# Shaping an antibody against trehalose synthase

How does an antibody grip a sheet of greasy and aromatic side chains bordered by charges and loops? It has to cover the nonpolar surface while giving nearby polar groups partners to replace the water they lose. That is the problem at this site on trehalose synthase from Klebsiella pneumoniae. All structures and binding effects here are inferred by computation, not observed in experiments.

Target sequence: MFGRGDFEVLEVKNPSVFAFVRSSAEEVVLVVNNLSRFSQPAALELGRFAGKVPIELVGRVPFPSIETQPYPLALGPHGFYWFRLEESA

Starting antibody Fv: VH: EVQLVESGGGLVQPGGSLRLSCAASGFTFSFIDAHWVRQAPGQGLEWVAYIGTLIGSTSYADSVKGRFTISADTSKNTAYLQMNSLRAEDTAVYYCARNRFFRRGGGTYGSPGYWGQGTLVTVSS VL: DIQMTQSPSSLSASVGDRVTITCRASQSSSINVAWYQQKPGKAPKLLIYSTDILLSGVPSRFSGSRSGTDFTLTISSLQPEDFATYYCQQSIYFFSPATFGQGTKVEIK

Computed backbone of the complex, before any changes:
């Protein structure tokens, strides 16, 4: 069952990677999952979020700011990332 | 401090219904990912259901499919288990559990790591 | 989904003994296993996650390992507080079913 926030699946060239954005009045969350048992690269089309900083939720670690170019990530086997997308300071 | 509190257990006749609640506090996430796990008297742990509001998915053990429905209210940080068409073999202590997330290699992983005290459901004439 | 077959179902041991508990996954895959301790009347307590990583505060006498589809919990020197029932659990993703083994009761000899 889906929650009440906005839900958008992102197109990703790597078929092993499932990525989506959830949006609400309070936050925008990016989720990236590796559905395979092998490490996988992803290049995410996040240009509409350019200027925002992905803050990784579990470790609370900032990742590089989003730009118009595809956003690279590497994921371990069955791994995932949760990011809150925040304005840069 | 993370706390999970189950409620709604009790005595019910076969064919009856019951609704369990799991209220959570101390989590920093705005999304719910919750399991229900039951344990019949003298028996092992049996996973029952999962809900994740982050990816919008639910899943159920074969033994409860079609009879039980898991749901969540993120504004109350509460998960629910609606149990219909109850049978004697559903008699158990029902635990709610939330994943403990951890970092390993290139990603984040999870296993049920936070548990409530359990609530007893007895299905008997 | 993957079935977990846990053995033995029970064992008797003395304080100081080395205890080994095994779970076999029904499929060969890159899965990770968690181990839980449960005492009567209490909820399960997570000991080990991701096959071999101890949760903070868990004594170092506990360890986890893997060989192929066999996952093992070892208690190197059993202590009085370790008499309990132990469960393995696996899931491929955090949003997958959390499949438990049948449990192993460790009793005082």
């Amino acid at each position: 069952m889906f929650g009440r926030g906005d839900f958008e699946v992102l197109e990703v060239k790597n078929p092993s990677v499932f990525a989506f954005v959830r949006s609400s009045a309070e936050e925008v969350v990016l989720v990236v999952n590796n559905l395979s048992r092998f490490s996988q690269p992803a290049a995410l089309e996040l240009g509409r979020f350019a200027g925002k900083v992905p803050i990784e939720l579990v470790g609370r670690v900032p990742f590089p700011s989003i730009e118009t170019q595809p956003y690279p990530l590497a994921l371990g086997p069955h791994g995932f990332y949760w990011f809150r997308l925040e304005e840069s300071a | 401090e993370v706390q999970l509190v189950e409620s709604g257990g009790g005595l019910v006749q076969p064919g009856g219904s019951l609704r369990l609640s799991c209220a959570a506090s101390g989590f920093t996430f705005s999304f719910i990912d919750a399991h229900w796990v039951r344990q019949a008297p003298g028996q092992g742990l049996e996973w029952v259901a999962y809900i994740g509001t982050l990816i919008g998915s639910t899943s159920y053990a074969d033994s409860v499919k079609g009879r039980f429905t898991i749901s969540a209210d993120t504004s109350k940080n509460t998960a629910y288990l609606q149990m219909n068409s109850l049978r004697a073999e559903d008699t158990a202590v029902y635990y709610c559990a939330r994943n403990r997330f951890f970092r390993r290699g290139g990603g984040t992983y999870g296993s049920p790591g936070y548990w409530g005290q359990g609530t007893l459901v007895t299905v008997s004439s | 989904d993957i079935q977990m077959t846990q053995s033995p179902s029970s064992l008797s041991a003395s304080v100081g003994d080395r205890v080994t508990i095994t779970c076999r996954a029904s499929q060969s895959s890159s899965i990770n296993v968690a181990w839980y301790q449960q005492k009567p009347g209490k909820a399960p307590k997570l000991l080990i996650y991701s096959t071999d990583i101890l949760l903070s505060g868990v004594p170092s006498r506990f360890s986890g390992s893997r060989s192929g589809t066999d996952f093992t919990l070892t208690i190197s020197s059993l202590q009085p507080e370790d008499f309990a029932t132990y469960y393995c659990q696996q899931s491929i993703y955090f949003f997958s079913p959390a499949t438990f083994g049948q449990g192993t009761k460790v009793e005082i000899k």

Antibody residues are marked HC (heavy chain) or LC (light chain), and unmarked residues belong to the target. Numbering is sequential along each chain. Each mutant is built from, and compared with, the best design so far.

## 1. HC Y109H

Is predicted binding stronger or weaker with HC Y109H? Weaker. In CDR-H3, HC Tyr109 lies against the Pro77–Gly79 loop and hydrogen-bonds to the Pro77 backbone. The smaller histidine ring may fit this loop poorly, but the mutant cannot be placed reliably enough to tell.

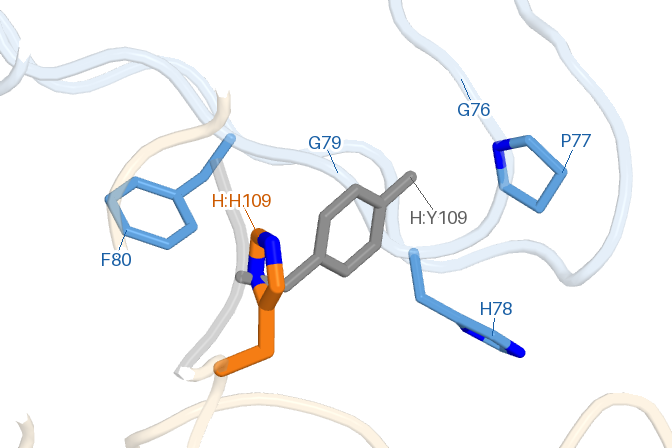
HC Y109H overlaid on the earlier pose near Pro77 and His78, with the old side chain gray, the new one orange and target residues blue. These views use one predicted model apiece and draw its polar contacts as dashes; the text goes by what most predictions agree on, which may be fewer bonds.

## 2. HC T58F

Where does the HC T58F mutant stand against the best design so far in predicted binding? About level. Neither threonine nor phenylalanine makes lasting target contact from this CDR-H2 position, so the ring seems to have nothing to bury. The threonine stays.

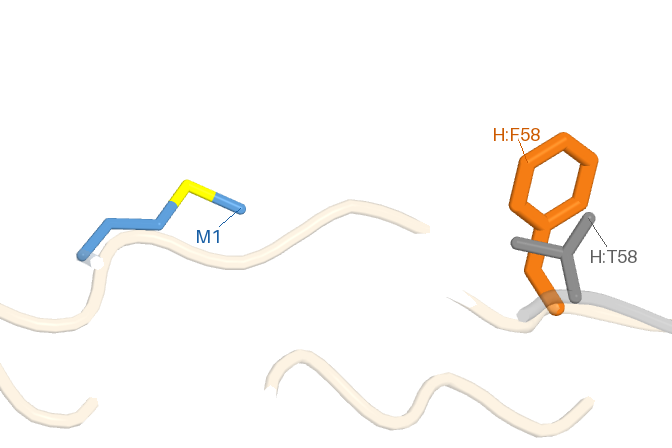
HC T58F with target Met1.

## 3. HC T28Y and L54F

Is HC T28Y with L54F a predicted improvement or a regression? A regression. HC Thr28 in CDR-H1 has no stable contact, while HC Leu54 in CDR-H2 nestles among Val29, Val31 and Trp82. A rigid ring might crowd that spot, but the mutant's placement is uncertain and either substitution could be responsible.

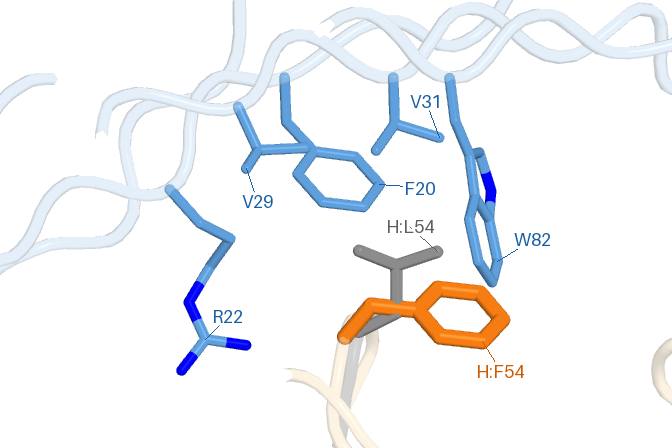
HC L54F among Val29, Val31 and Trp82.

## 4. HC F29R, T58S, R103N and G107E

Should the antibody bind better or worse after HC F29R, T58S, R103N and G107E? Worse, by prediction, with no dependable binding geometry. HC Phe29 had covered Leu57 and Trp82, and HC Arg103 had formed a salt bridge with Glu56. Putting charge on the nonpolar patch and removing that ion pair are both plausible costs, though neither is tested alone.

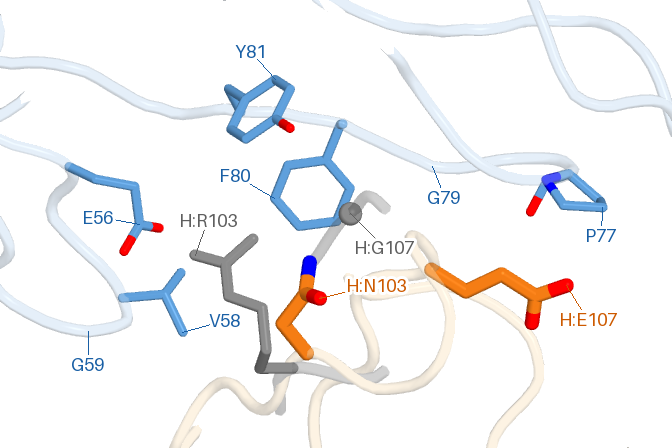
HC R103N and G107E near Glu56, Phe80 and Tyr81.

## 5. LC I31V and Y93M

Suppose LC I31V and Y93M are present. Is the antibody predicted to be a poorer binder? No, a better one, and both are carried forward. In CDR-L3, LC Met93 gives up the tyrosine's hydrogen bond to the Leu35 backbone, but still touches Leu35 and His78 and adds Asn34. Its flexible chain may follow the surface more closely. LC position 31 makes no persistent contact either way, although an indirect contribution remains possible.

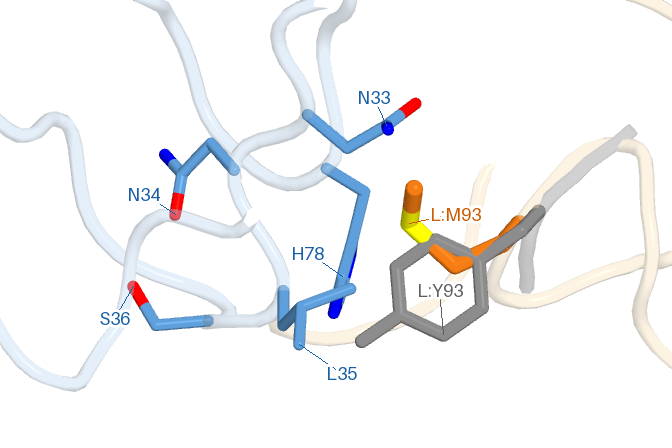
LC Y93M beside Asn34, Leu35 and His78.

## 6. HC L54R, F101R, G107S and LC F95L

Is modelled binding stronger or weaker with HC L54R, F101R, G107S and LC F95L? Much weaker, and no clear pose emerges. HC Leu54 and HC Phe101 both rest on Trp82, with Val31 and Phe80 as their respective neighbours. Arginines here would bring charge onto a nonpolar surface, close to the positive Arg22. That is a likely cost, but the other substitutions may share the blame.

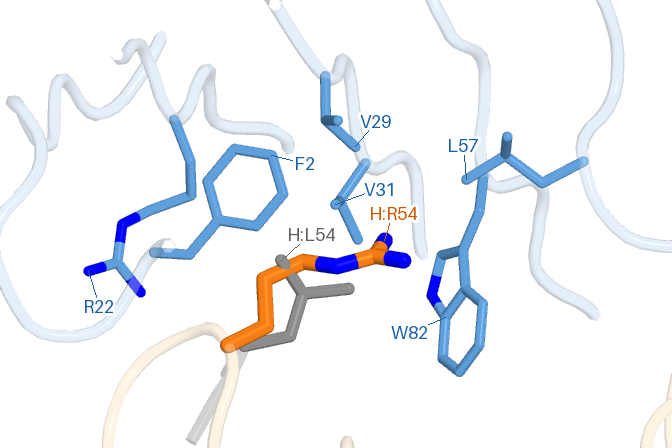
HC L54R overlaid on the earlier pose near Arg22, Val31 and Trp82.

## 7. HC I55L

Where does HC I55L leave predicted binding relative to the best design so far? Behind it. HC Ile55 in CDR-H2 leans on Phe20, and leucine keeps that contact while also reaching Phe18. The contacts do not explain the loss; perhaps isoleucine's branching near the backbone holds the loop in a better shape.

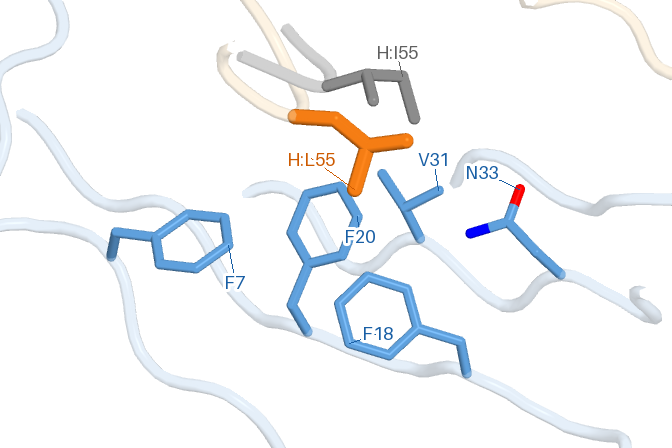
HC I55L beside Phe18 and Phe20.

## 8. HC S30T, I55F, R103N and T108A

Do HC S30T, I55F, R103N and T108A amount to a computed improvement or a regression? A regression, with the binding mode unresolved. HC Thr108 had hydrogen-bonded to Glu56 and touched Val58 and Phe80. Alanine lacks its hydroxyl and offers less surface, while a ring at HC position 55 may crowd Phe20. The effects cannot be separated.

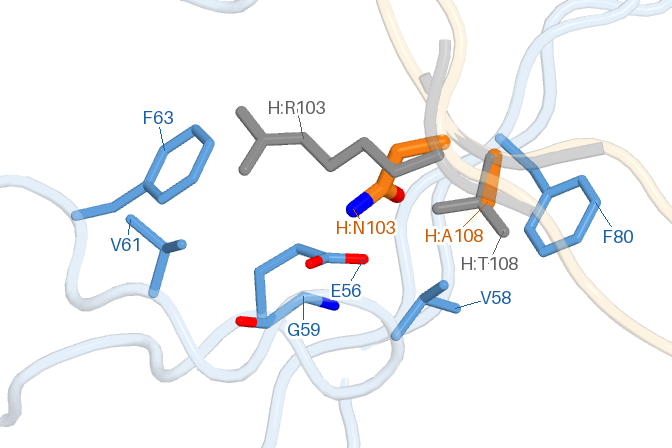
HC T108A and R103N near Glu56, Val58 and Phe80.

## 9. HC I55L and G107N

Is binding expected to be better or worse after HC I55L and G107N? Far worse, and the model finds no trustworthy arrangement. HC I55L alone costs less in the same design, which implicates the asparagine. HC Gly107 hydrogen-bonds to Tyr81 through its backbone, and that close approach may need glycine's small size or flexibility.

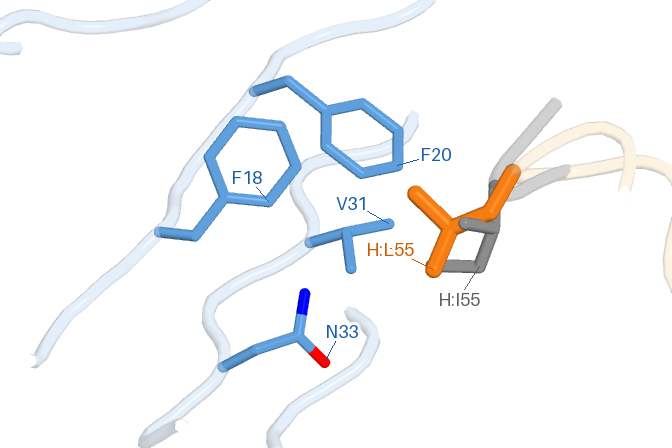
HC I55L near Phe18 and Phe20.

## 10. HC S30N and Y109N

Suppose HC S30N and Y109N are introduced. Does the model predict a poorer binder? Yes, a much poorer one, whose position on the target is unclear. HC Ser30 only grazes Met1, Phe2 and Glu27, while HC Tyr109 bonds to the Pro77 backbone and touches His78 and Gly79. This mutant cannot show which asparagine matters, or whether the combination does.

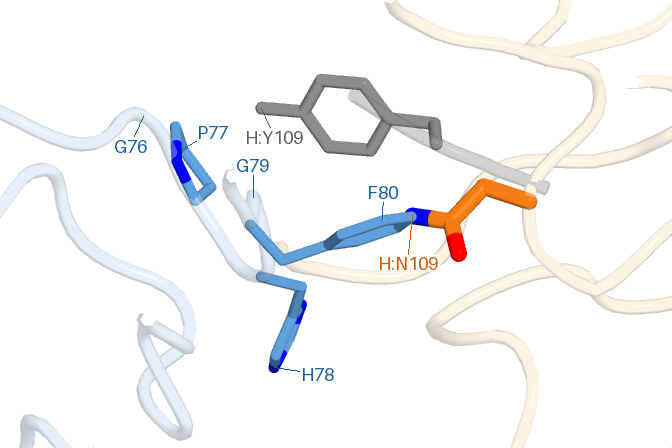
HC Y109N overlaid on the earlier pose near Pro77, His78 and Gly79.

## 11. HC L54Y

Does HC L54Y make predicted binding stronger or weaker? Weaker. The tyrosine retains the backbone hydrogen bond to Arg22 and the contact with Trp82, but trades packing against Arg22 and Val31 for Phe20. HC Thr74 also loses touch with Met1. The ring seems too large to sit where leucine does.

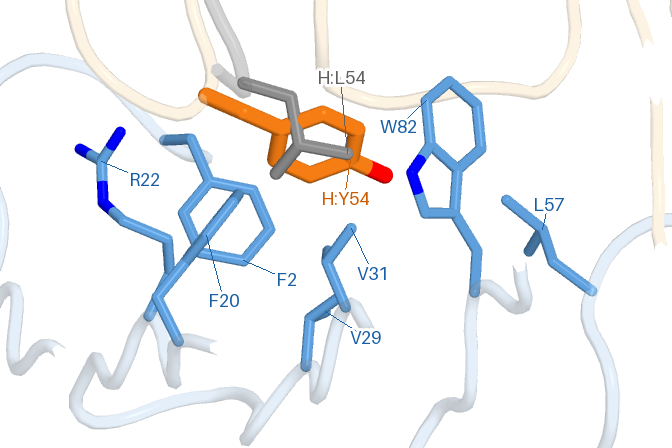
HC L54Y among Phe20, Arg22, Val31 and Trp82.

## 12. HC F31Y, G106D, T108Y and LC F94V

Where do HC F31Y, G106D, T108Y and LC F94V place the mutant in predicted binding? Ahead of the best design so far, and all are carried forward.

In CDR-H1, HC Tyr31 leaves Trp82 for Glu27 and Leu57, and gains hydrogen bonds to Glu27 and Arg84. HC Asp106 keeps the backbone bond to Gly76 and adds contact with Ala74 and Leu75. HC Tyr108 preserves threonine's interactions while spreading across Glu56 and Tyr81. LC Val94, though smaller, still meets Phe80 and Trp82.

Tyrosine plausibly suits the site's charged rim because it pairs a broad ring with a hydroxyl. However, the pose also shifts, costing HC Thr53 and HC Leu54 their backbone bonds to Arg22, and no single substitution can take the credit.

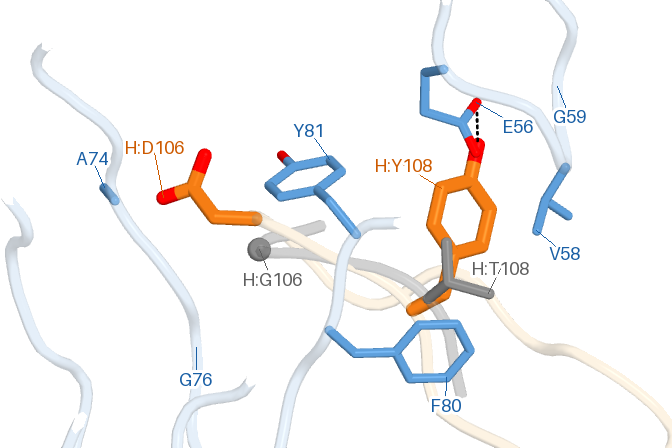
HC T108Y and G106D near Glu56, Ala74, Phe80 and Tyr81.

## 13. HC I55V, Y109H and LC S30R, F95Q

Are HC I55V and Y109H with LC S30R and F95Q a predicted improvement or a regression? A large regression, without a credible pose. HC Ile55 and LC Phe95 both cover Phe20, which a shorter valine and a polar glutamine may leave exposed. HC Y109H was also unfavorable alone in the starting design, so several causes are possible.

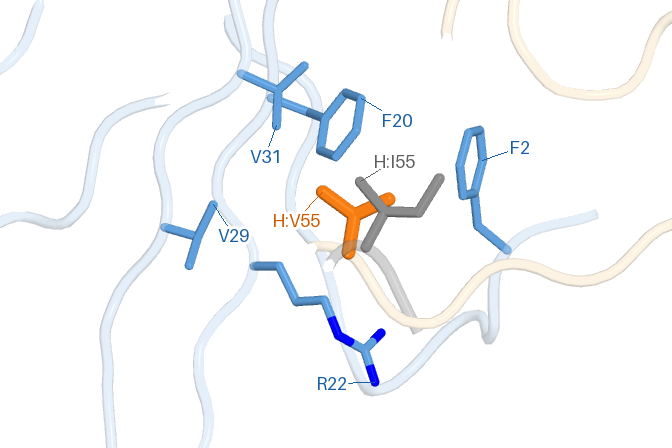
HC I55V overlaid on the earlier pose near Phe2, Phe20 and Arg22.

## 14. HC Y109N

Should the antibody bind better or worse after HC Y109N alone? Far better, by prediction, and it is carried forward. The asparagine gives up the ring's packing but hydrogen-bonds to the backbones of both Pro77 and His78. Elsewhere, HC Leu54 regains its bond to Arg22, HC Arg104 meets Pro77, and LC Arg66 meets Arg37.

A compact amide may let the antibody settle closer to this loop. The same substitution appeared in the much poorer mutant 10, so either HC S30N was harmful there or the asparagine depends on the substitutions adopted since.

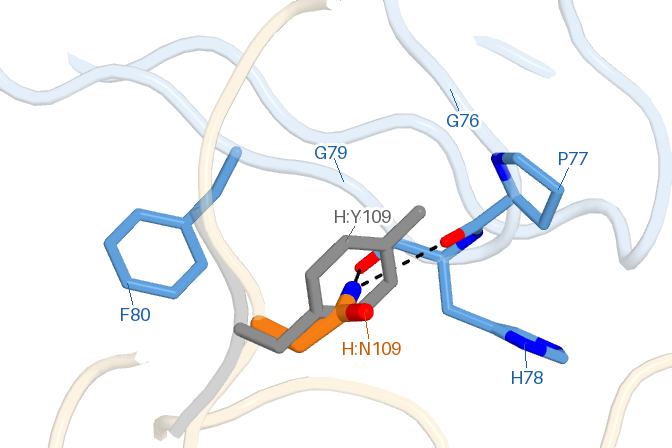
HC Y109N beside Pro77, His78 and Gly79.

## 15. HC T53S and LC F95Y

Suppose HC T53S and LC F95Y are made. Is a poorer binder expected? Yes, far poorer, with no well-defined complex. HC Thr53 merely brushes Arg22, while LC Phe95 rests on Phe20. An added hydroxyl could be buried there without a partner, or the lost threonine methyl could loosen CDR-H2. Both explanations are tentative.

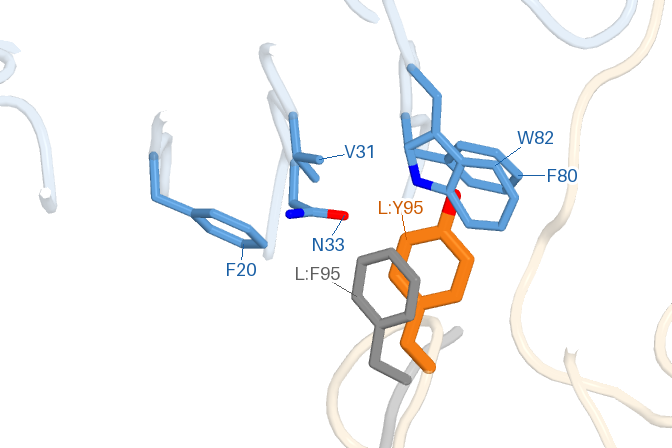
LC F95Y overlaid on the earlier pose near Phe20, Val31 and Trp82.

## 16. HC F29S and N109W

Is computed binding stronger or weaker with HC F29S and N109W? Much weaker. HC Ser29 loses the phenylalanine's hold on Leu57 and Trp82. HC Trp109 touches His78 but lacks the asparagine's bonds to the loop backbone. Other contacts vanish too, including LC Phe95 with Phe20. Uncovering a nonpolar patch and losing hydrogen bonds could both contribute.

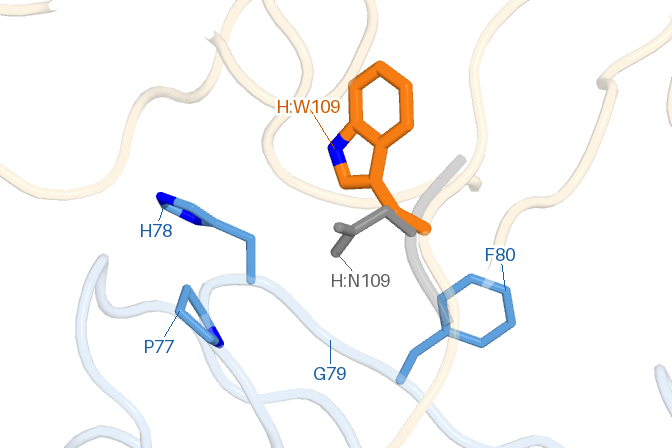
HC N109W beside Pro77 and His78.

## 17. HC Y108T and LC S30G

Where does the mutant with HC Y108T and LC S30G stand in predicted binding? Far behind the best design so far. HC Thr108 keeps Val58 and Phe80 but loses contact with Tyr81 and the hydrogen bonds to Glu56 and the Gly59 backbone. In CDR-L1, LC Gly30 loses the serine's bond to the Leu35 backbone. The result fits a need for tyrosine's reach, although the serine may matter as well.

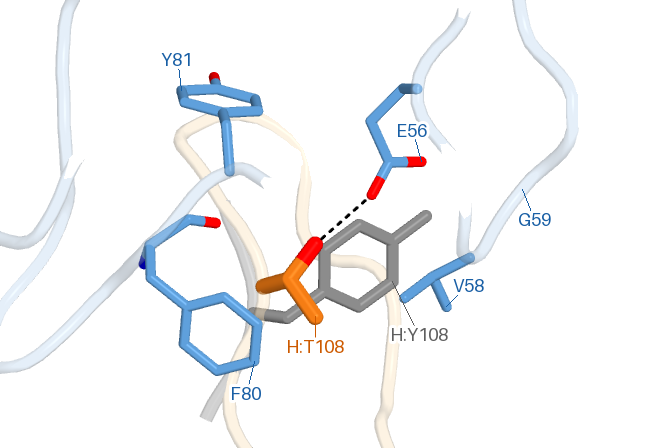
HC Y108T near Glu56, Gly59, Phe80 and Tyr81.

## 18. HC L54Y and D106T

Is HC L54Y with D106T a modelled improvement or a regression? A large regression, and the mutant's pose is unreliable. HC Leu54 now fits among Val29, Leu57 and Trp82, and tyrosine here was already unfavorable in an earlier design. A branched threonine might also disturb the approach of HC position 106 to Ala74, Leu75 and Gly76.

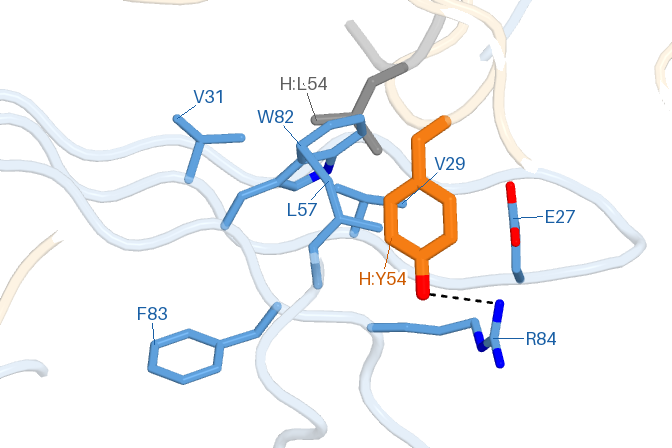
HC L54Y near Val29, Leu57 and Trp82.

## The resulting design

Mutant 14 is the best overall, with a confidently modelled interface and far better predicted binding than the start. It carries HC F31Y, G106D, T108Y and Y109N, plus LC I31V, Y93M and F94V.

Final sequence: VH: EVQLVESGGGLVQPGGSLRLSCAASGFTFSYIDAHWVRQAPGQGLEWVAYIGTLIGSTSYADSVKGRFTISADTSKNTAYLQMNSLRAEDTAVYYCARNRFFRRGDGYNGSPGYWGQGTLVTVSS VL: DIQMTQSPSSLSASVGDRVTITCRASQSSSVNVAWYQQKPGKAPKLLIYSTDILLSGVPSRFSGSRSGTDFTLTISSLQPEDFATYYCQQSIMVFSPATFGQGTKVEIK

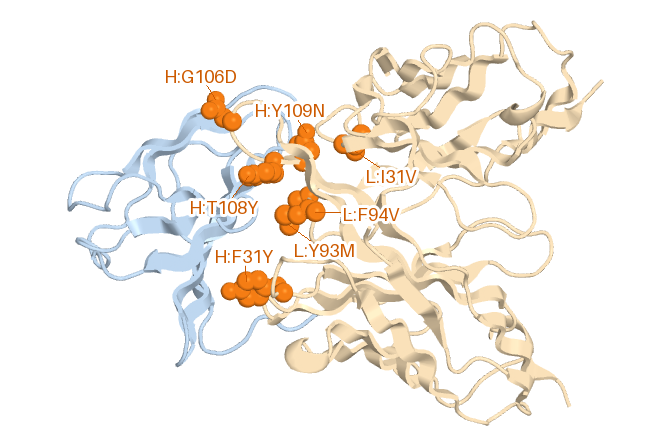
The final complex, with the target pale blue, the antibody pale orange and side chains that differ from the start as orange spheres.

## What this target wants

The predictions favor close-fitting nonpolar side chains over the sheet. HC Phe29, HC Leu54, HC Phe101 and LC Val94 surround Trp82, while HC Ile55 and LC Phe95 cover Phe20, and LC Met93 lies against Phe18 and Leu35.

At the rim, they favor tyrosines that can both pack and hydrogen-bond: HC Tyr31 at Glu27 and HC Tyr108 at Glu56. Along the stretch from Gly76 to Tyr81, they favor backbone hydrogen bonds from HC positions 106 to 108, with glycine kept at HC 107 and a compact asparagine at HC 109. The clearest single gain comes from that asparagine, in a design already carrying the other substitutions.

The predictions argue against rings at HC 54, leucine at HC 55, and histidine at HC 109. Charged or polar replacements over the nonpolar centre, side chains at HC 107 and tryptophan at HC 109 also look unfavorable, though that evidence comes from combined substitutions.